Minibinder mutations against a Paracoccus class I SAM-dependent methyltransferase

The starting binder covers a largely nonpolar patch of this methyltransferase, formed by a short helix and the neighbouring strand. It has 74 residues and makes most of its contacts through its second helix. All structures and changes in binding described here come from computation, not measurement.

Target: MDWNARFEGKTFHYGRSPAAFVRDHMVGLGQGARVLTIAEGEGRNAVWLARQGYHVTAIEPTEAGRAKALDLAARHDVKLDWRSETLDGFDWPDCSFDAALGCFFQFASPDFRSRILAGLGRSVRSGGQVFLHGFSTRQMANSSGGPKIEEQLWTVPVILAAYPRWQVIRAQDYDAVLDEGPGHSGPAALVDVIVGKPD

Starting binder: MSLEEYIEKVLKAGEIGQQAFYKAIAELITFLKDRGVDTKIIKDFTLYLDSGKLTKEKFNRYVEKVRRALEAAQ

The two are predicted to dock like this:
Amino acid sequence: MDWNARFEGKTFHYGRSPAAFVRDHMVGLGQGARVLTIAEGEGRNAVWLARQGYHVTAIEPTEAGRAKALDLAARHDVKLDWRSETLDGFDWPDCSFDAALGCFFQFASPDFRSRILAGLGRSVRSGGQVFLHGFSTRQMANSSGGPKIEEQLWTVPVILAAYPRWQVIRAQDYDAVLDEGPGHSGPAALVDVIVGKPD
Amino acid sequence: MSLEEYIEKVLKAGEIGQQAFYKAIAELITFLKDRGVDTKIIKDFTLYLDSGKLTKEKFNRYVEKVRRALEAAQ
């Protein structure tokens, strides 16, 4: 997948607004909360998080995504710690964040996904939270986004298996109608997982 | 815990609630992965369990396939 080409042009492929999951569940982390977000793309989630008063570190390798995200951040008078890095071989920070967000990273095969999930977990402090949102295996029946490769789609138990003995705060597989730009539009099957890191 | 004990935990958790059910399946997945069971076998079995549409014949076939995969990985 050529993600840089996908983000070229003036149209935001996933829209300018945060994913509903991010808006609904990532309020109330506290002023100055340190938030890591990955596969950020065009910056829609990172910018919204920064607008809540959080210190946001965003990982996205594409220059086109960076350009759009920084423009969006400037329009909202917020700053991002934007890191133009790939996740393959990424040196994940240790216990540095209050929360980590992994939203729609379905490009990852099961092994790569497991490494990303582990990295997100290592990145948050004791008592911190990992927020995960993506397409369910039931998305195979939809055309509103995500890969047509079942192993890259999620079930709740597969995602929870990355976090043995963590507190399960939210775990749902559900239907919704997405309105998140051309890339995420229409009926969708989604997975939410929110877990808390034990002391 | 044995494979059979993990499976029984999943079935009992299904009677308790959806979150308990998901967590029990996640524990089963971890158990199988830690013992080197092929990821496709784990996926197929745990998707079947998650479906909630169990029949005696399919259930027994899946359990036997997983048991053989555990033995082969040992």
């Amino acid at each position: 997948m050529d993600w840089n080409a996908r983000f070229e042009g003036k149209t935001f492929h996933y829209g300018r607004s945060p994913a509903a999951f991010v808006r609904d569940h990532m309020v109330g982390l506290g002023q100055g909360a340190r938030v890591l977000t990955i596969a950020e793309g065009e910056g829609r989630n990172a910018v919204w998080l920064a607008r809540q008063g959080y210190h946001v570190t965003a990982i996205e390798p594409t220059e086109a995504g960076r350009a759009k995200a920084l423009d969006l951040a400037a329009r909202h008078d917020v700053k991002l710690d934007w890191r133009s890095e790939t996740l393959d071989g990424f040196d994940w920070p240790d216990c540095s964040f209050d929360a980590a967000l992994g939203c729609f990273f379905q490009f990852a095969s099961p092994d790569f996904r497991s490494r990303i999930l582990a990295g997100l977990g290592r990145s948050v402090r004791s008592g911190g939270q990992v927020f995960l949102h993506g397409f369910s295996t039931r998305q195979m029946a939809n055309s509103s986004g995500g890969p047509k490769i079942e192993e890259q789609l999620w079930t709740v138990p597969v995602i929870l298996a990355a976090y043995p003995r963590w507190q399960v705060i939210r775990a749902q597989d559900y239907d919704a109608v997405l309105d998140e730009g051309p890339g995420h539009s229409g009926p969708a099957a989604l997975v939410d997982v929110i877990v808390g890191k034990p002391d | 815990m044995s494979l059979e004990e993990y499976i029984e935990k999943v079935l009992k958790a299904g009677e308790i609630g959806q979150q308990a059910f998901y967590k029990a399946i996640a524990e089963l997945i971890t158990f199988l992965k830690d013992r080197g069971v092929d990821t496709k076998i784990i996926k197929d079995f745990t998707l079947y369990l998650d479906s909630g549409k169990l029949t005696k014949e399919k259930f027994n076939r899946y359990v036997e396939k997983v048991r053989r995969a555990l033995e082969a990985a040992q």

Mutations always refer to the binder. Each variant is made from the reference, the best design up to that point, and compared with it.

Ala26Phe enlarges a second-helix residue that rests on the target's Pro157, Leu160 and Ala161. The interface is predicted to bind far worse. The binder shifts, and Phe26 lies against the target's Leu160, Val168 and the stretch from Tyr163 to Trp166, while the binder's Ile29 loses target Val158. The ring probably cannot fit where the methyl group sat.

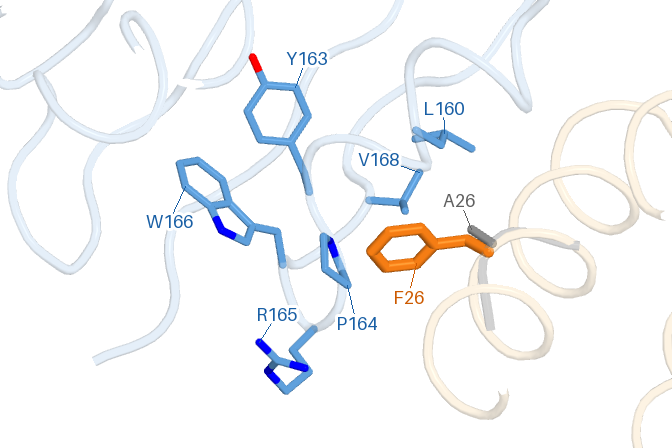
Ala26Phe with target Leu160, Tyr163 to Trp166 and Val168, the old binder laid onto the new pose (old side chain gray, new one orange, target blue). Each close-up shows one of several predicted models, with close polar atoms joined by dashes; only those that persist from model to model count as bonds in the text.

Tyr22Lys/Lys43Gln replaces a second-helix ring lying on the target's Val156, Pro157 and Ala171, and a third-helix lysine salt-bridged to target Glu150. This variant is expected to bind far less tightly than the reference. No reliable pose emerges. Putting a charge on nonpolar surface is a plausible cause, but the two mutations cannot be separated.

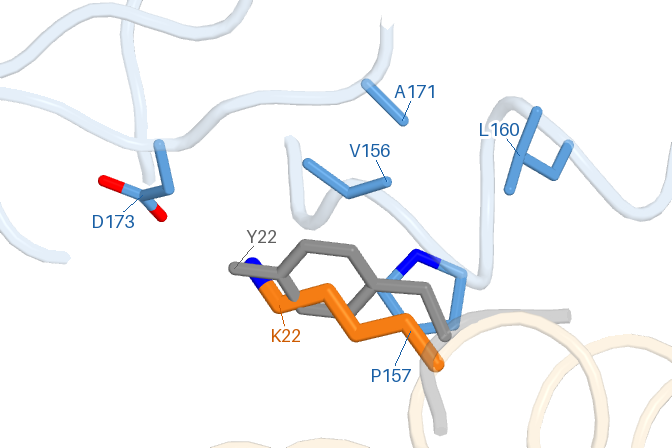
Tyr22Lys laid onto the earlier pose, with target Val156, Pro157 and Ala171.

Tyr22Arg/Lys23Trp changes the same tyrosine and its neighbour, which only grazes target Leu160. Predicted affinity drops sharply, and the binder cannot be placed with confidence. Arginine may be a poor substitute for the ring, though the bulky tryptophan could also contribute.

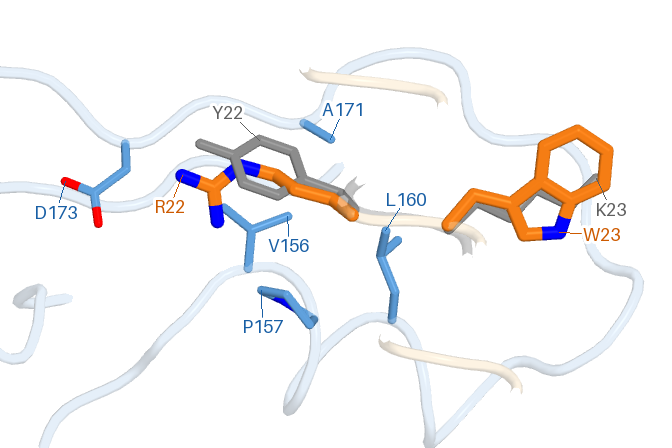
Tyr22Arg/Lys23Trp laid onto the earlier pose, with target Val156, Pro157, Leu160 and Ala171.

Tyr22Glu/Ile29Val again replaces the tyrosine and shortens a second-helix residue that covers the target's Pro157, Val158 and Ala161. With these mutations, we see much looser predicted binding and no dependable pose. Charges of either sign at position 22 accompany large losses, suggesting a need for nonpolar contact, although each comes with a second mutation.

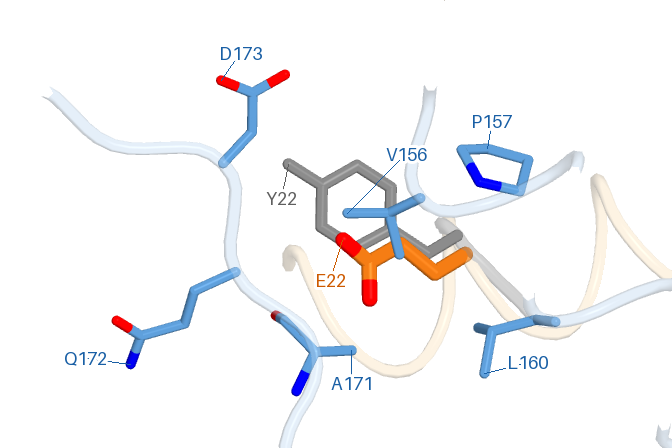
Tyr22Glu laid onto the earlier pose, with target Val156, Pro157, Ala171 and Asp173.

Ala26Lys returns to the alanine facing the target's Pro157, Leu160 and Ala161. The modelled interface binds far worse, and its geometry is uncertain. Lysine and phenylalanine differ chemically but are both much larger than alanine, so lack of room is the likeliest shared explanation.

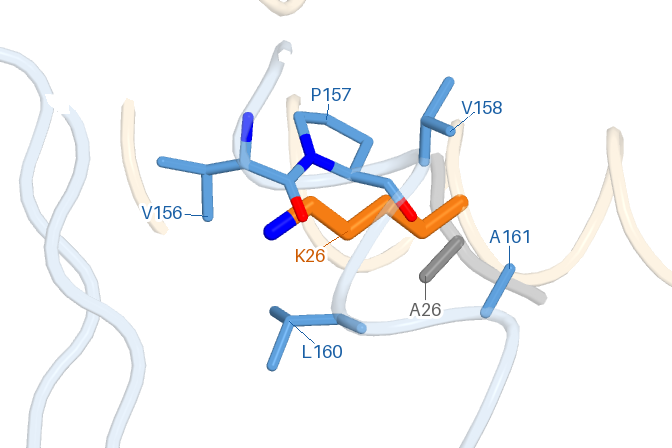
Ala26Lys laid onto the earlier pose, with target Pro157, Leu160 and Ala161.

Lys43Ile/Leu47Asn alters two third-helix residues, the lysine paired with target Glu150 and a leucine that brushes the target's Thr137, Glu150 and Thr155. The variant is predicted to bind more tightly and becomes the reference. Ile43 packs against target Pro110, while Asn47 makes only glancing contacts. The binder's Thr39 gains a hydrogen bond to target Asp111, and its Asp50 settles on target Pro157, near the like-charged Asp173. The added packing may outweigh the lost salt bridge.

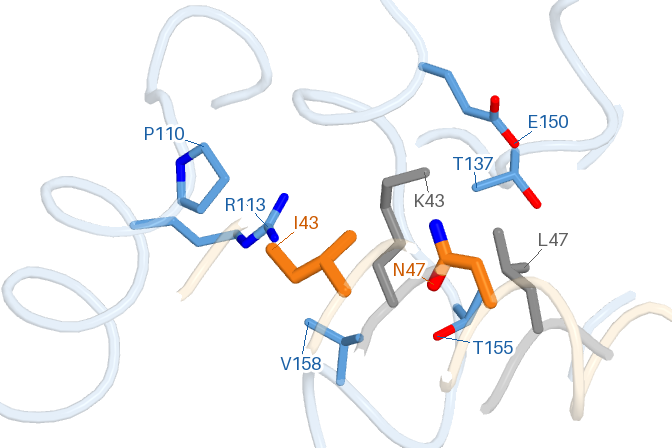
Lys43Ile/Leu47Asn with target Pro110, Thr137, Glu150 and Thr155.

Gln19Phe changes a second-helix residue that, in this reference, only skims target Val168. Computed affinity moves downward. Phe19 spreads over the target's Val168, Ile169 and Ala171, but the third helix loses its contacts with target Pro110, Asp111 and Pro157, gaining others at Glu150 and Glu151. Accommodating the ring seems to cost more elsewhere than it earns locally.

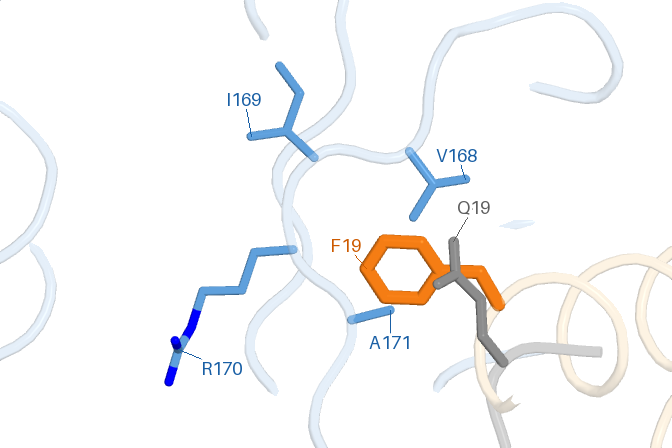
Gln19Phe with target Val168, Ile169, Arg170 and Ala171.

Gln19Leu puts an aliphatic side chain at the same position beside target Val168. Here we see tighter predicted binding, and this variant becomes the reference. Leu19 packs on that valine, and the binder's Lys33 gains a hydrogen bond to target Ser114. Leucine probably supplies nonpolar contact without the disruption that phenylalanine brings.

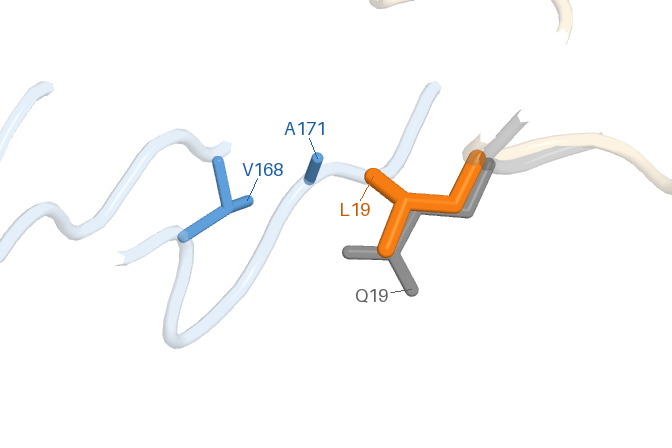
Gln19Leu with target Val168 and Ala171.

Asp50Arg reverses the charge of a third-helix residue that lies on the target's Thr155 and Pro157, close to its Asp173. The interface is predicted to bind far worse. Arg50 keeps the packing and removes the like-charge pairing, but the binder's Leu19 loses target Val168 and its Tyr22 loses target Ala171. The longer side chain may lever the second helix away from the strand.

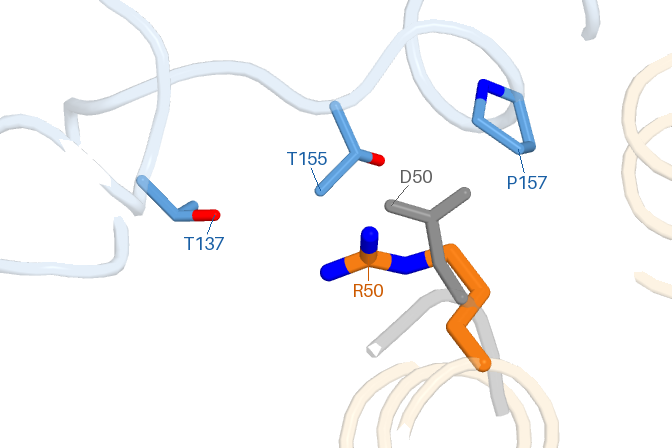
Asp50Arg with target Thr137, Thr155 and Pro157.

Tyr22Phe/Lys40Gln removes the hydroxyl from the ring on the target's Val156, Pro157 and Ala171, and neutralizes a third-helix lysine with no steady contact. The variant is expected to bind about as tightly as the reference, which stays in place. Phe22 keeps target Val156 and Pro157 but not Ala171, and Gln40 just reaches target Glu151. The ring appears to matter more than its hydroxyl.

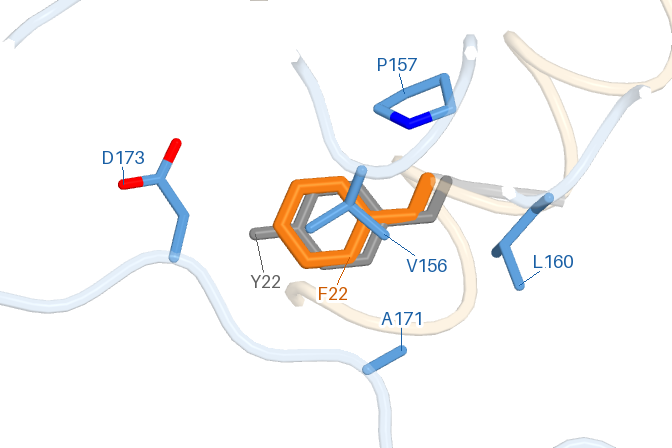
Tyr22Phe with target Val156, Pro157 and Ala171.

Thr39Asn/Ile43Leu changes two third-helix residues resting on target Pro110, the threonine also hydrogen-bonding to target Asp111. Predicted affinity hardly moves, so neither mutation is kept. Asn39 retains the packing without the hydrogen bond, and Leu43 moves onto the target's Glu150 and Glu151. The binder's Lys40 gains a salt bridge to that Glu150, while its Asp50 loses contact. The gains and losses seem to cancel.

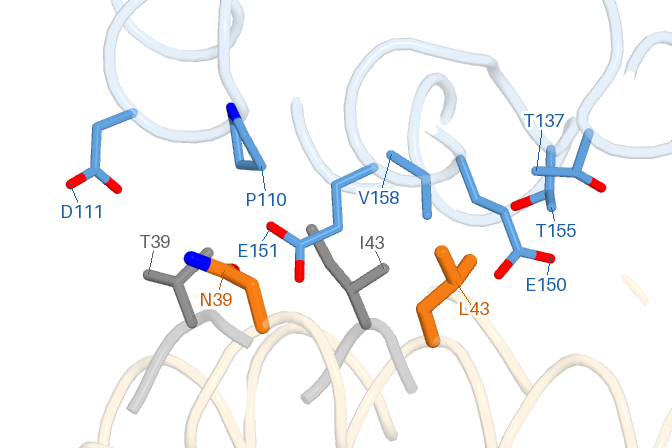
Thr39Asn/Ile43Leu with target Pro110, Asp111, Glu150 and Glu151.

Ile43Lys restores the original residue in place of the isoleucine on target Pro110. We see looser binding in the prediction. Lys43 only brushes the target's Glu150 and Glu151, without recovering its salt bridge, and the binder's Thr39 and Lys33 lose their hydrogen bonds. This single mutation supports a preference for nonpolar residues at position 43.

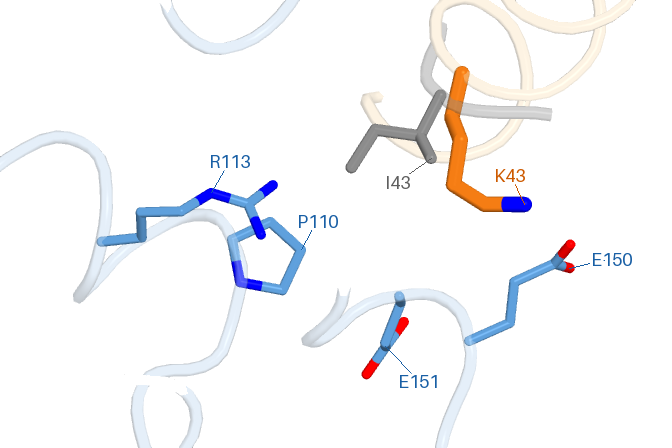
Ile43Lys with target Pro110, Glu150 and Glu151.

Glu8Asp/Thr39Ser shortens a first-helix residue with no lasting target contact, along with the threonine on the target's Pro110 and Asp111. The modelled interface binds worse. Ser39 still touches Pro110 but hydrogen-bonds to target Glu151 instead. The binder's Ile43 and Asp50 lose their earlier packing, and its Asp44 approaches the like-charged target Glu150. A less favorable seating of the third helix may be responsible, though neither mutation is isolated.

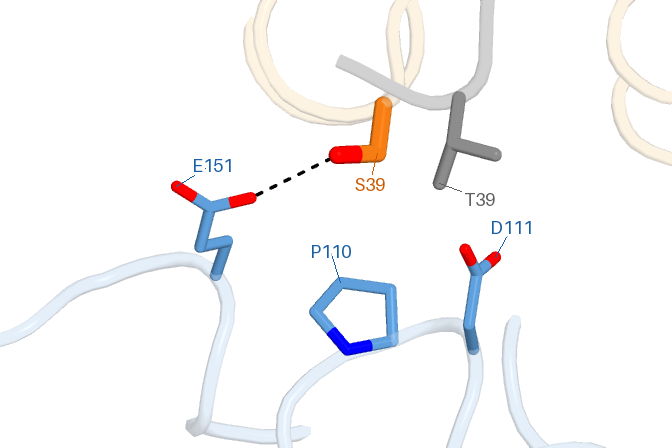
Thr39Ser with target Pro110, Asp111 and Glu151.

Ile25Tyr/Ala26Tyr enlarges two second-helix residues that sit on target Pro157, the alanine also meeting its Leu160 and Ala161. The variant is expected to bind far less tightly, and no convincing pose is found. This fits the apparent crowding at position 26 and says little about position 25 alone.

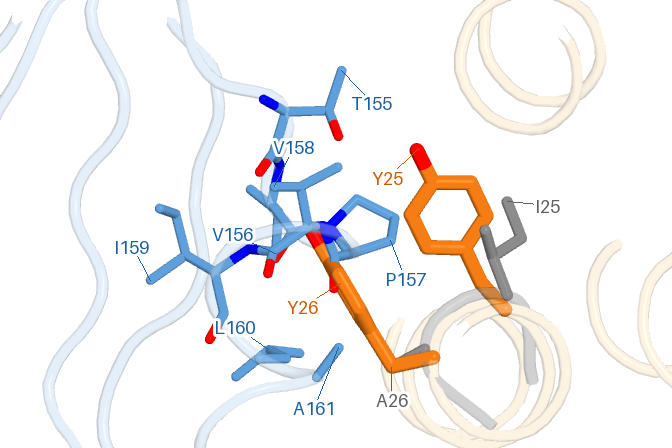
Ile25Tyr/Ala26Tyr laid onto the earlier pose, with target Pro157, Leu160 and Ala161.

Gly14Arg/Asn47Glu changes a first-helix glycine with no steady contact and the asparagine that grazes the target's Thr137, Glu150, Thr155 and Val158. Predicted affinity moves upward, making this variant the reference. Glu47 packs against target Thr155 and hydrogen-bonds to it. The pose shifts: the binder's Gln18 engages target Gln172 and the backbone of Asp173, its Leu19 moves from target Val168 to Arg170, and its Tyr22 and Ala26 leave target Pro157. Glutamate's longer reach may help, but Arg14, though it has no steady contact, could contribute by stabilizing its helix.

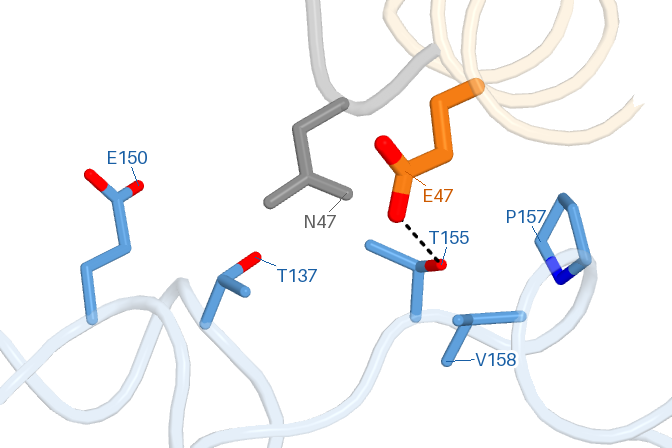
Asn47Glu with target Thr137, Glu150, Thr155, Pro157 and Val158.

This variant is the best overall. It carries Gly14Arg/Gln19Leu/Lys43Ile/Leu47Glu relative to the start and is predicted to bind far better, with a confidently modelled interface.

Final binder: MSLEEYIEKVLKAREIGQLAFYKAIAELITFLKDRGVDTKIIIDFTEYLDSGKLTKEKFNRYVEKVRRALEAAQ

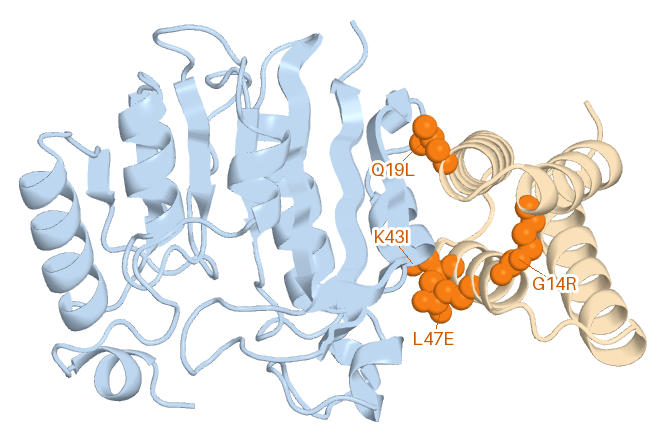
The final complex, with the target pale blue, the binder pale orange and side chains that differ from the start as orange spheres.

The predictions favor a binder that covers the target's short helix with mostly nonpolar side chains. In the final pose, binder Tyr22 lies on target Val156 and Ala171; Ile25, Thr46 and Asp50 on target Pro157; Ile29 on target Leu160 and Ala161; and Ile43 on target Val158 and Ala161. Polar contacts border this patch, with binder Glu47 at target Thr155, Gln18 at the target's Asp173 backbone, Lys33 at its Ala161 backbone, and Thr30 and Asp34 at its Arg165.

Judging mostly from the earlier poses, the favored binder side chains are an aromatic ring at 22, alanine at 26, leucine at 19 and an aliphatic residue at 43, with glutamate at 47 supported only as part of a pair. The predictions argue against bulk at 26, charge at 22, phenylalanine at 19, lysine at 43 and arginine at 50.